The target was a bacterial polymerase beta nucleotidyltransferase domain-containing protein: MTSTIPTQAPQRFGLPEAAIGAIQLVMAAHPEVERAILYGSRAIGRQRPASDIDLTLIGAAITPGTMARIEAELDDLLLPWMIDLSRLADLSHPPLREHIERVGVVLYGREPSPAGTP

The starting binder was a 121-residue nanobody: QVQLQESGGGLVQAGGSLRLSCAASGRTSDIEVFGWFRQAPGTEREFVAAINWGDGSAYYADSVKGRFTISIDKAKNTVYLQMNSLKPEDTAVYYCAALEMITRGYHSLYWGQGTQVTVSS

In silico complex, binder last:
């Protein structure tokens, strides 16, 4: 008998799809967020089970209030992983910016609004 | 392209139960995630629950965990929220949300019109 052990399909970024979906919905509910970029070990497939979820947000309309609300909503999910949340525009560390540009994966992206949509 | 219609709201006493439904119609084949949000008067809309369309796995806000259950009926393109042990603080308009995958990291969010849930003490 060469395979009697149940197998599980590989998880994206080492995360359950339900966790990914919940994060995506939280981001989507904030119109100021244009994109959420996953970076770090989970983006390159080198994560440990307990690795943080490293996320940075893109959106010209994101305010400190937006960030605080999103952090509170993410905390309320009680995910077993720490979420390291930032706004890309606030990141000044060149090696980090280069890493994000090189390996970042769009976890959530708002569909570009059609021109002239009220 | 996607329309969401909630139903099942109403008035219930504390400790009671309600089941909300959200029927999706239109071009629904690329919906990856359904969810529920709620908004009480004078507050911001808050996340309640999400379910992955593909594998049925779910996540809940801490305030409802253990009391609410989100589920899907793929044949009817319908998502449910079973709400048990209701408390007055659960009083809100409940909104269904659906997240469509467009292409390579782009998504569209759709909202329903909302259904009122009122929990009396």
């Amino acid at each position: 008998m060469t395979s009697t052990i149940p197998t599980q399909a590989p998880q994206r970024f080492g995360l359950p799809e339900a966790a990914i979906g919940a994060i995506q919905l939280v981001m989507a509910a904030h119109p100021e967020v244009e994109r959420a970029i996953l970076y770090g070990s989970r983006a390159i497939g080198r994560q440990r089970p307990a690795s943080d979820i490293d996320l940075t947000l893109i959106g010209a309309a994101i305010t400190p209030g937006t960030m605080a609300r999103i952090e509170a909503e993410l905390d309320d999910l009680l995910l077993p992983w720490m979420i390291d949340l930032s706004r890309l525009a606030d990141l000044s560390h060149p090696p980090l910016r280069e890493h994000i540009e090189r390996v970042g994966v769009v976890l959530y992206g708002r569909e570009p609004s059609p021109a002239g949509t009220p | 392209q996607v329309q969401l219609q909630e139903s099942g709201g109403g008035l219930v006493q504390a400790g009671g139960s309600l089941r909300l439904s959200c029927a999706a119609s239109g071009r629904t084949s690329d919906i990856e995630v359904f969810g529920w949000f709620r908004q009480a008067p004078g507050t911001e809309r808050e996340f309640v629950a999400a379910i992955n369309w593909g594998d049925g796995s779910a996540y809940y806000a801490d305030s409802v965990k253990g009391r609410f259950t989100i589920s899907i009926d793929k044949a009817k393109n319908t998502v449910y929220l079973q709400m048990n042990s209701l408390k007055p603080e659960d009083t809100a308009v409940y909104y269904c949300a659906a997240l469509e995958m467009i292409t390579r990291g782009y998504h569209s969010l759709y909202w329903g019109q909302g259904t009122q849930v009122t929990v009396s003490s």

The site centered on a target helix spanning Glu17 to Ala29, flanked by a second helical stretch around Arg69 to Leu77 and by strands carrying Arg35 and Val106 to Arg110. The nanobody met this surface with its framework and all three CDR loops. Residues are numbered sequentially along each chain, without an antibody numbering scheme. All structures and outcomes were computed, and none was confirmed by experiment.

## Design 1: binder Ser108

S108A was predicted to destabilize the complex severely relative to the starting nanobody, which remained the current lead. This CDR3 serine had formed a hydrogen bond with target Glu111. Alanine lacks the hydroxyl, which may have helped position the loop, but the variant had no reliable binding mode in which to check this.

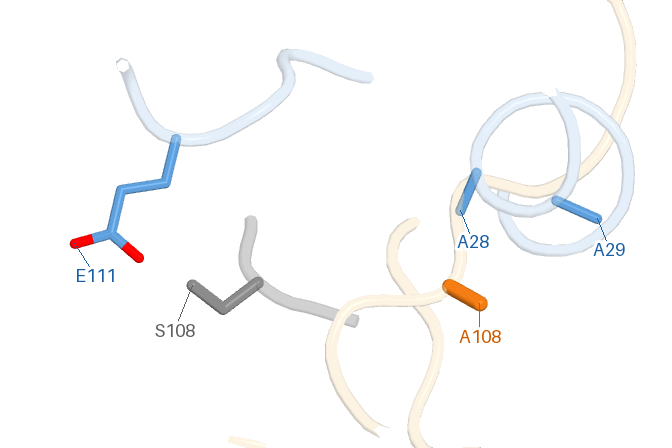
S108A overlaid on the earlier pose, with the old side chain in gray, the new one in orange, and target Ala28, Ala29 and Glu111 in blue. Each close-up shows one of several predicted models, with close polar atoms joined by dashes; the text follows the consensus of the predictions, so the two can differ.

## Design 2: binder Gly35

G35D was strongly disfavored by the calculation. The CDR1 glycine had only grazed target Leu25, and the variant could not be placed with confidence. A carboxylate beside a leucine would probably be both crowded and poorly solvated.

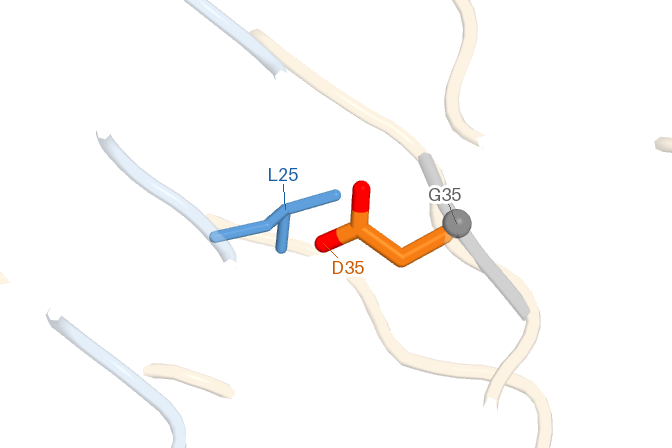
G35D overlaid on the earlier pose, beside target Leu25.

## Design 3: binder Leu109

L109A was predicted to be beneficial and became the current lead. The CDR3 leucine had packed against target Ala28, which alanine only brushed. Elsewhere, binder Leu99 reached target Leu25, and binder Tyr59 gained hydrogen bonds to the backbone of target Leu78 and Leu79. Two hydrogen bonds were lost, from binder Tyr106 to target Arg35 and from binder His107 to target Gly109. The smaller side chain may have let the nanobody settle more comfortably against the helix.

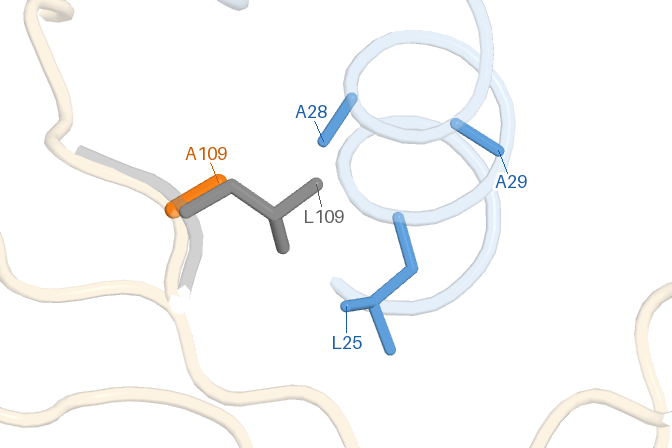
L109A near target Leu25, Ala28 and Ala29.

## Design 4: binder Tyr106

Y106Q was predicted to be neutral and was not kept. The CDR3 tyrosine had rested on target Arg35, Val106 and Gly109, whereas glutamine lay against target Glu111 and Pro112. Binder His107 regained its hydrogen bond to target Gly109, while binder Gly105 lost its backbone bond to that residue and binder Leu99 left target Leu25. Either these changes balanced out or the ring had contributed little.

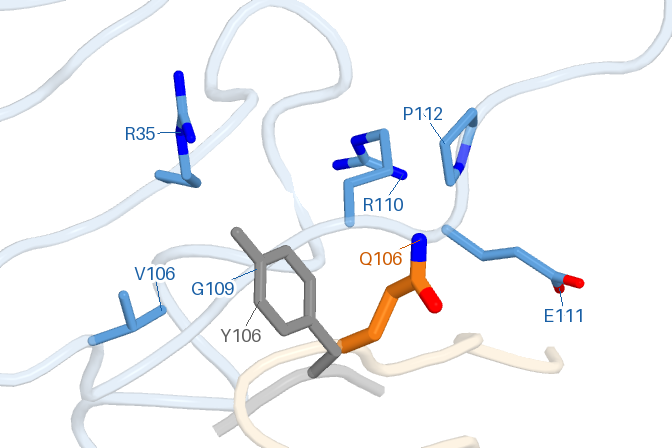
Y106Q with target Arg35, Val106, Gly109, Glu111 and Pro112.

## Design 5: binder Leu99

L99Y underperformed the current lead in silico by a wide margin. In CDR3, leucine had packed against target Gln24 and Leu25. Tyrosine kept Gln24 but exchanged Leu25 for target Tyr108 and a hydrogen bond to the backbone of target Gly109. Binder Gly105 and Tyr106 both lost contacts with that strand, and binder Glu44 approached the like-charged target Glu73. The ring was probably too large for a space that suited leucine.

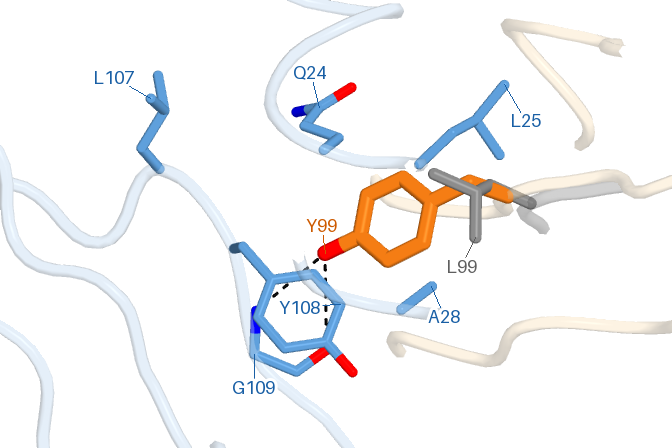
L99Y among target Gln24, Leu25, Tyr108 and Gly109.

## Design 6: binder His107

H107Y was predicted to stabilize the complex, and it joined L109A in the current lead. Like histidine, tyrosine packed against target Tyr108 and made backbone hydrogen bonds with target Gly109 and Glu111. It also packed against target Gln24 and formed a hydrogen bond with it. The longer aromatic side chain apparently let this CDR3 position bridge the strand and the helix.

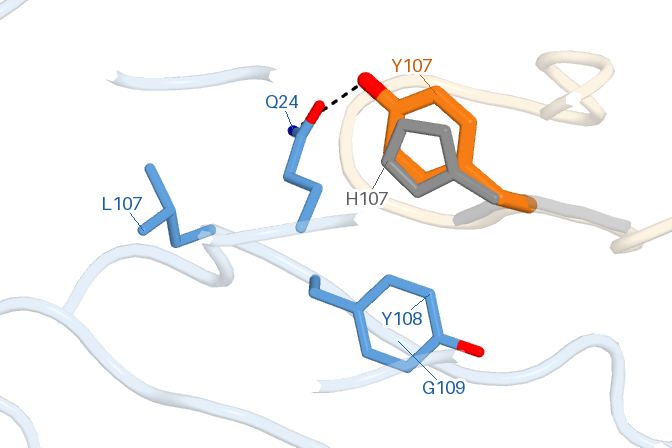
H107Y beside target Gln24, Tyr108 and Gly109.

## Design 7: binder Val33

The calculation disfavored V33A. This CDR1 valine had covered target Gly21 and Leu25, whereas alanine made no persistent contact. Because glycine leaves a hollow on a helix surface, the branched side chain probably filled space that a methyl group could not.

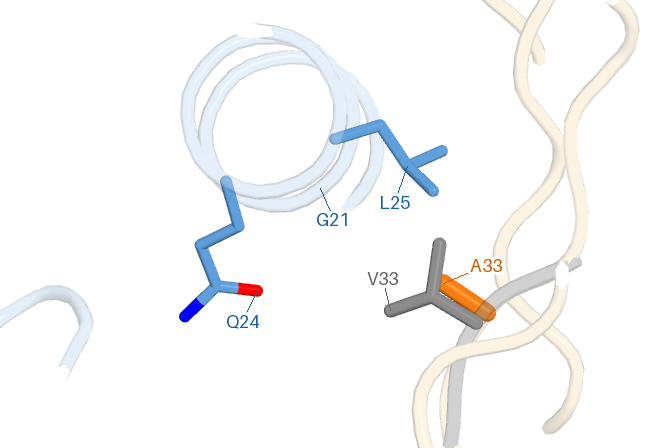
V33A facing target Gly21, Gln24 and Leu25.

## Design 8: binder Tyr59

Y59A outperformed the current lead in silico and was carried forward with L109A and H107Y. The CDR2 tyrosine had packed against target Ala18, Ala22, Leu77 and Leu79, with hydrogen bonds to the backbone of target Leu77 through Leu79. Alanine retained only Ala18, and binder Asp55 gained a contact with target Glu17. The lost contacts do not explain the improvement, although the bulky ring may have hindered a close approach of CDR2.

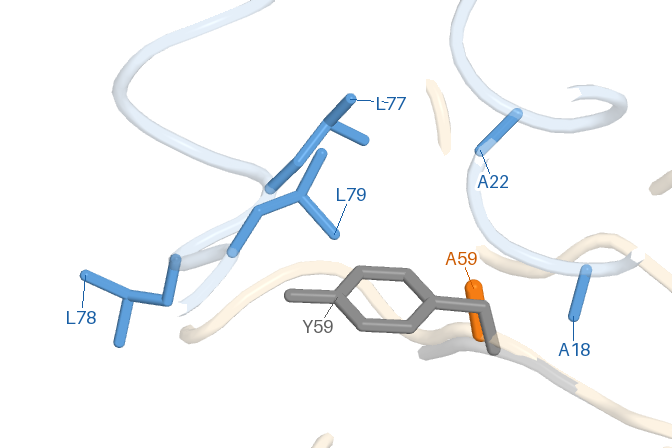
Y59A with target Ala18, Ala22, Leu77, Leu78 and Leu79.

## Design 9: binder Tyr107

Y107R was predicted to be highly deleterious. Tyrosine had linked target Gln24 to the strand around target Tyr108. With arginine, the nanobody adopted a different pose, in which this residue lay against target Glu73 and Asp76 and made a salt bridge and a backbone hydrogen bond with the latter. The original site appeared to prefer an aromatic ring, and the new charge pair did not compensate for leaving it.

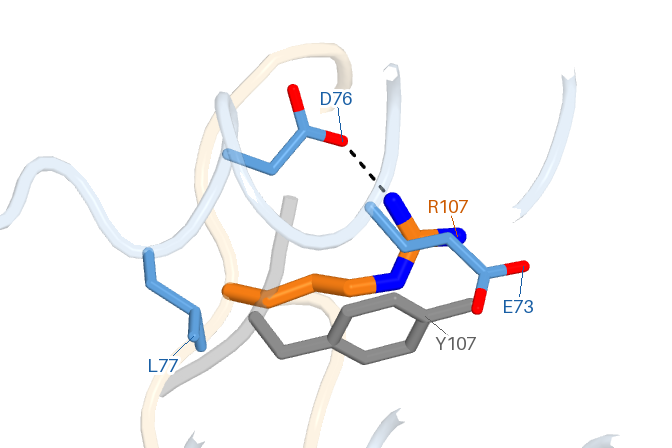
Y107R with the previous binder overlaid on the new pose, near target Glu73, Asp76 and Leu77.

## Design 10: binder Tyr106

Y106W neither outperformed nor underperformed in silico, so the current lead stood. Tryptophan kept the tyrosine's contacts with target Arg35, Val106 and Gly109 and extended to target Arg110. The extra aromatic surface seemed to fit without adding anything useful.

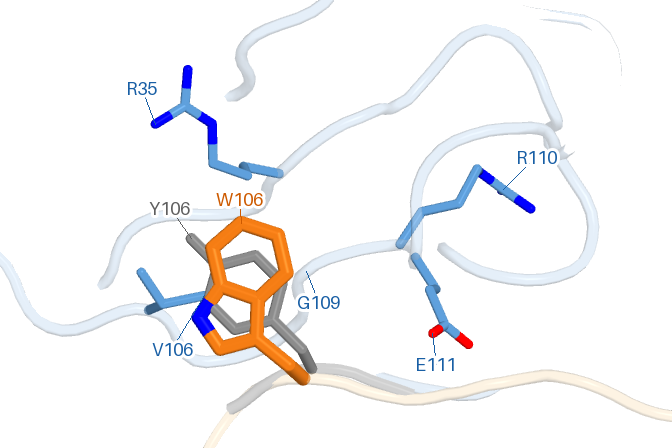
Y106W against target Arg35, Val106, Gly109 and Arg110.

## Design 11: binder Tyr106

The predicted effect of Y106F was neutral, and it was not adopted. Phenylalanine lay on the same target residues, Arg35, Val106 and Gly109, while binder Phe47 gained contacts with target Leu25 and Val26. The tyrosine hydroxyl, which had no hydrogen bond to the target in the current lead, appeared dispensable.

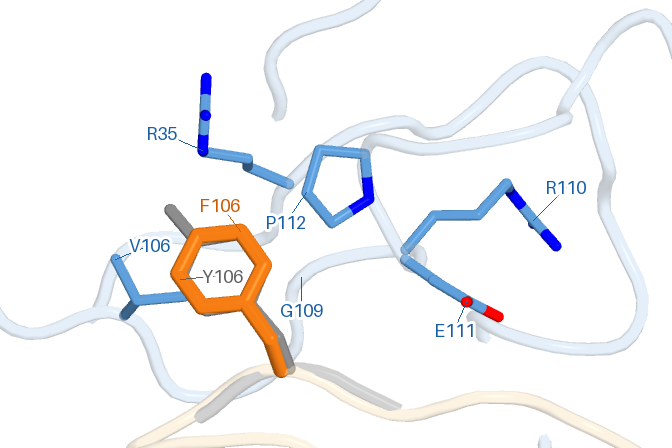
Y106F against target Arg35, Val106 and Gly109.

## Design 12: binder Tyr106

Y106E was predicted to destabilize the complex markedly. Glutamate traded the ring's packing for a salt bridge with target Arg35. Since the similarly sized glutamine had been tolerated, the negative charge was the likely cause, perhaps through its desolvation cost or the proximity of target Glu111.

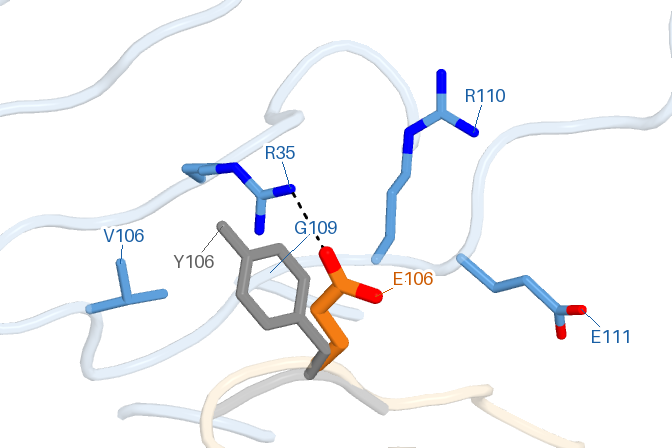
Y106E near target Arg35, Gly109 and Glu111.

## Design 13: binder Ala50

A50M was neither favored nor disfavored by the calculation, and alanine stayed. At this CDR2 position, methionine spread the contact from target Ala22 alone to Ala18, Gly21 and Leu25 as well. However, binder Val33, Phe47 and Asn52 lost their respective contacts with target Gly21, Ala22 and Glu17. The longer side chain seemed merely to take over packing from its neighbors.

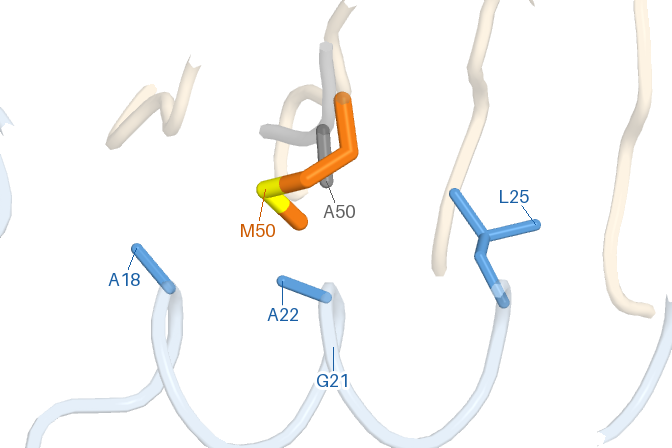
A50M along target Ala18, Gly21, Ala22 and Leu25.

## Design 14: binder Tyr106

Y106G left the predicted stability essentially unchanged and was not retained. In place of the ring's packing, glycine only skimmed target Gly109 and Glu111. Binder Arg27 and Ile102 reached target Pro114, and binder Ser108 formed a hydrogen bond with the backbone of target Glu111. These gains may have offset the loss, but the series as a whole suggested that no particular side chain was needed here.

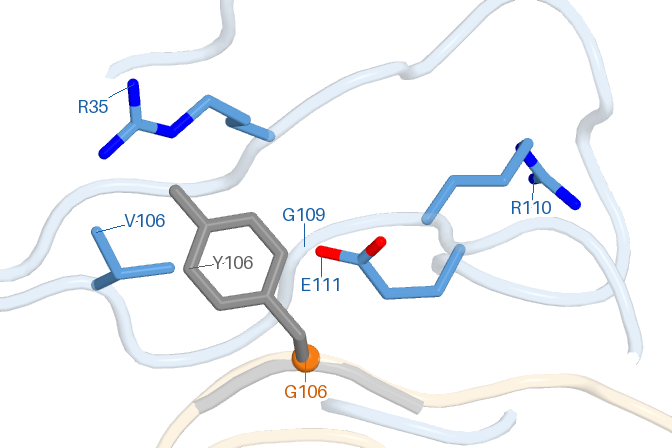
Y106G with target Arg35, Val106, Gly109 and Glu111.

## Design 15: binder Ser57

S57W fell far behind the current lead in silico. The CDR2 serine had made a hydrogen bond to the backbone of target Ala18, at the start of the helix. Tryptophan instead lay against target Pro16, and binder Asp55 lost its contact with target Glu17. The indole was probably too bulky to sit so close to the helix end.

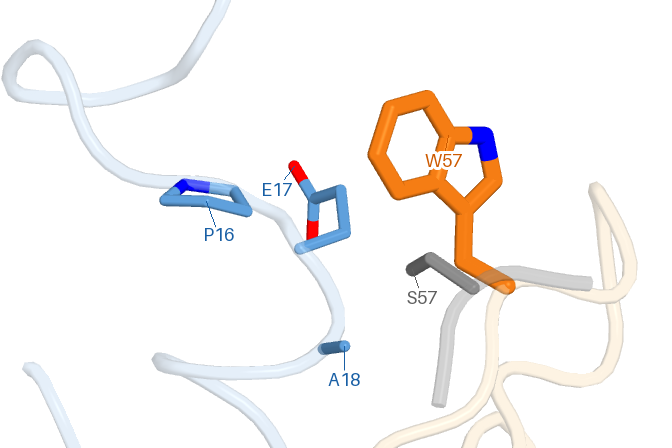
S57W beside target Pro16, Glu17 and Ala18.

## Design 16: binder Ala59

A59T was predicted to be neutral, leaving alanine in the current lead. Threonine replaced simple packing on target Ala18 with a hydrogen bond to its backbone and a contact with target Ala22, while binder Asp55 parted from target Glu17. Together with the earlier tyrosine, this suggested that compactness mattered more than polarity here.

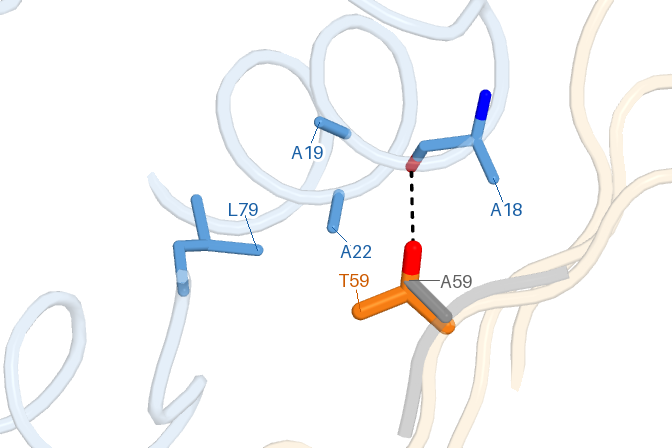
A59T near target Ala18, Ala19, Ala22 and Leu79.

## Design 17: binder Ser57

S57D performed on a par with the current lead in silico and was set aside. Aspartate packed against target Ala18 without the serine's hydrogen bond, and the contact between binder Asp55 and target Glu17 again disappeared. Tryptophan had lost the same two interactions, so its penalty more plausibly arose from size.

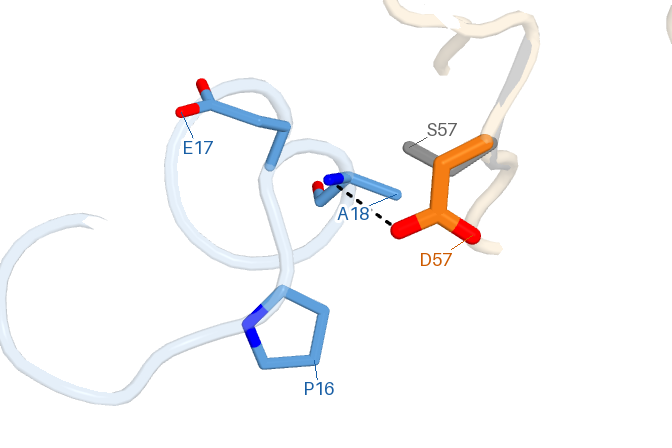
S57D beside target Pro16, Glu17 and Ala18.

## Design 18: binder Leu99

L99F was heavily disfavored by the calculation. Leucine had fitted against target Gln24 and Leu25, but the phenylalanine variant had no dependable pose. As tyrosine had also fared poorly, the rigid ring was a likelier obstacle than the hydroxyl.

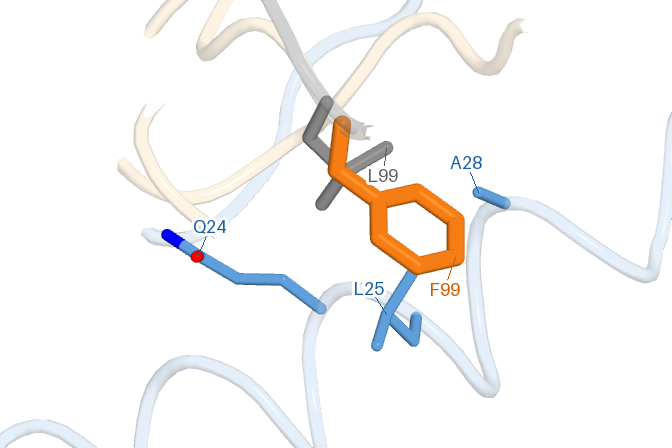
L99F overlaid on the earlier pose, near target Gln24, Leu25 and Ala28.

## Design 19: binder Gly35

G35D, now made in the current lead, was again predicted to be severely deleterious. Glycine's light contact with target Leu25 gave way to an uncertain binding mode. The intervening replacements had apparently made this nonpolar spot no more hospitable to aspartate.

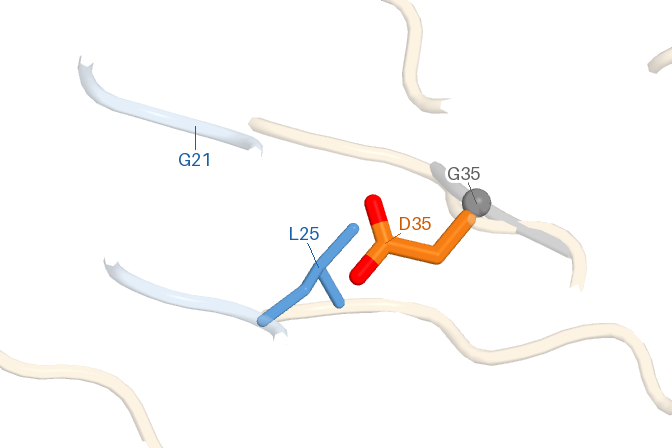
G35D overlaid on the earlier pose, beside target Gly21 and Leu25.

## What the predictions favored

The best design overall carried Y59A+H107Y+L109A. It far outperformed the starting nanobody in silico, and its interface was predicted with confidence.

Its sequence was: QVQLQESGGGLVQAGGSLRLSCAASGRTSDIEVFGWFRQAPGTEREFVAAINWGDGSAAYADSVKGRFTISIDKAKNTVYLQMNSLKPEDTAVYYCAALEMITRGYYSAYWGQGTQVTVSS

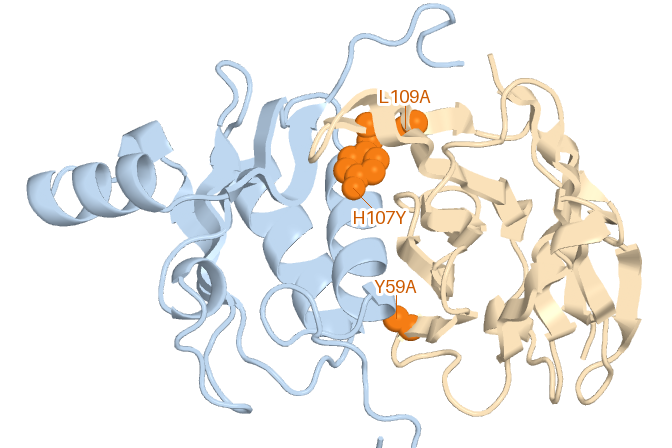
The whole final complex, with the target in pale blue, the binder in pale orange, and the side chains changed by Y59A+H107Y+L109A as orange spheres.

The predictions favored close, nonpolar coverage of the target helix. Binder Val33 covered target Gly21 and Leu25, and binder Leu99 met target Gln24 and Leu25, both with medium-sized aliphatic side chains. Binder Phe37, Phe47 and Trp111 added framework packing around target Ala22, Leu25, Ala29 and Leu77, although they were never varied. Along the target strand, the preferred arrangement combined backbone hydrogen bonds from binder Gly105 and Tyr107 with a Tyr107 side chain that joined target Tyr108 to Gln24. Serine was preferred to alanine at binder position 108, though its hydrogen bond to target Glu111 did not persist in the final model.

Small side chains suited binder positions 35, 57, 59 and 109. Position 50 accepted alanine or methionine, and position 106 accepted every uncharged residue tried. The calculations argued against large rings at binder positions 57, 59 and 99, against shortening Val33, and against aspartate at 35, glutamate at 106 or arginine at 107, even where a salt bridge formed. Overall, they favored a binder whose side chains matched the space along the helix over one that simply made more contacts.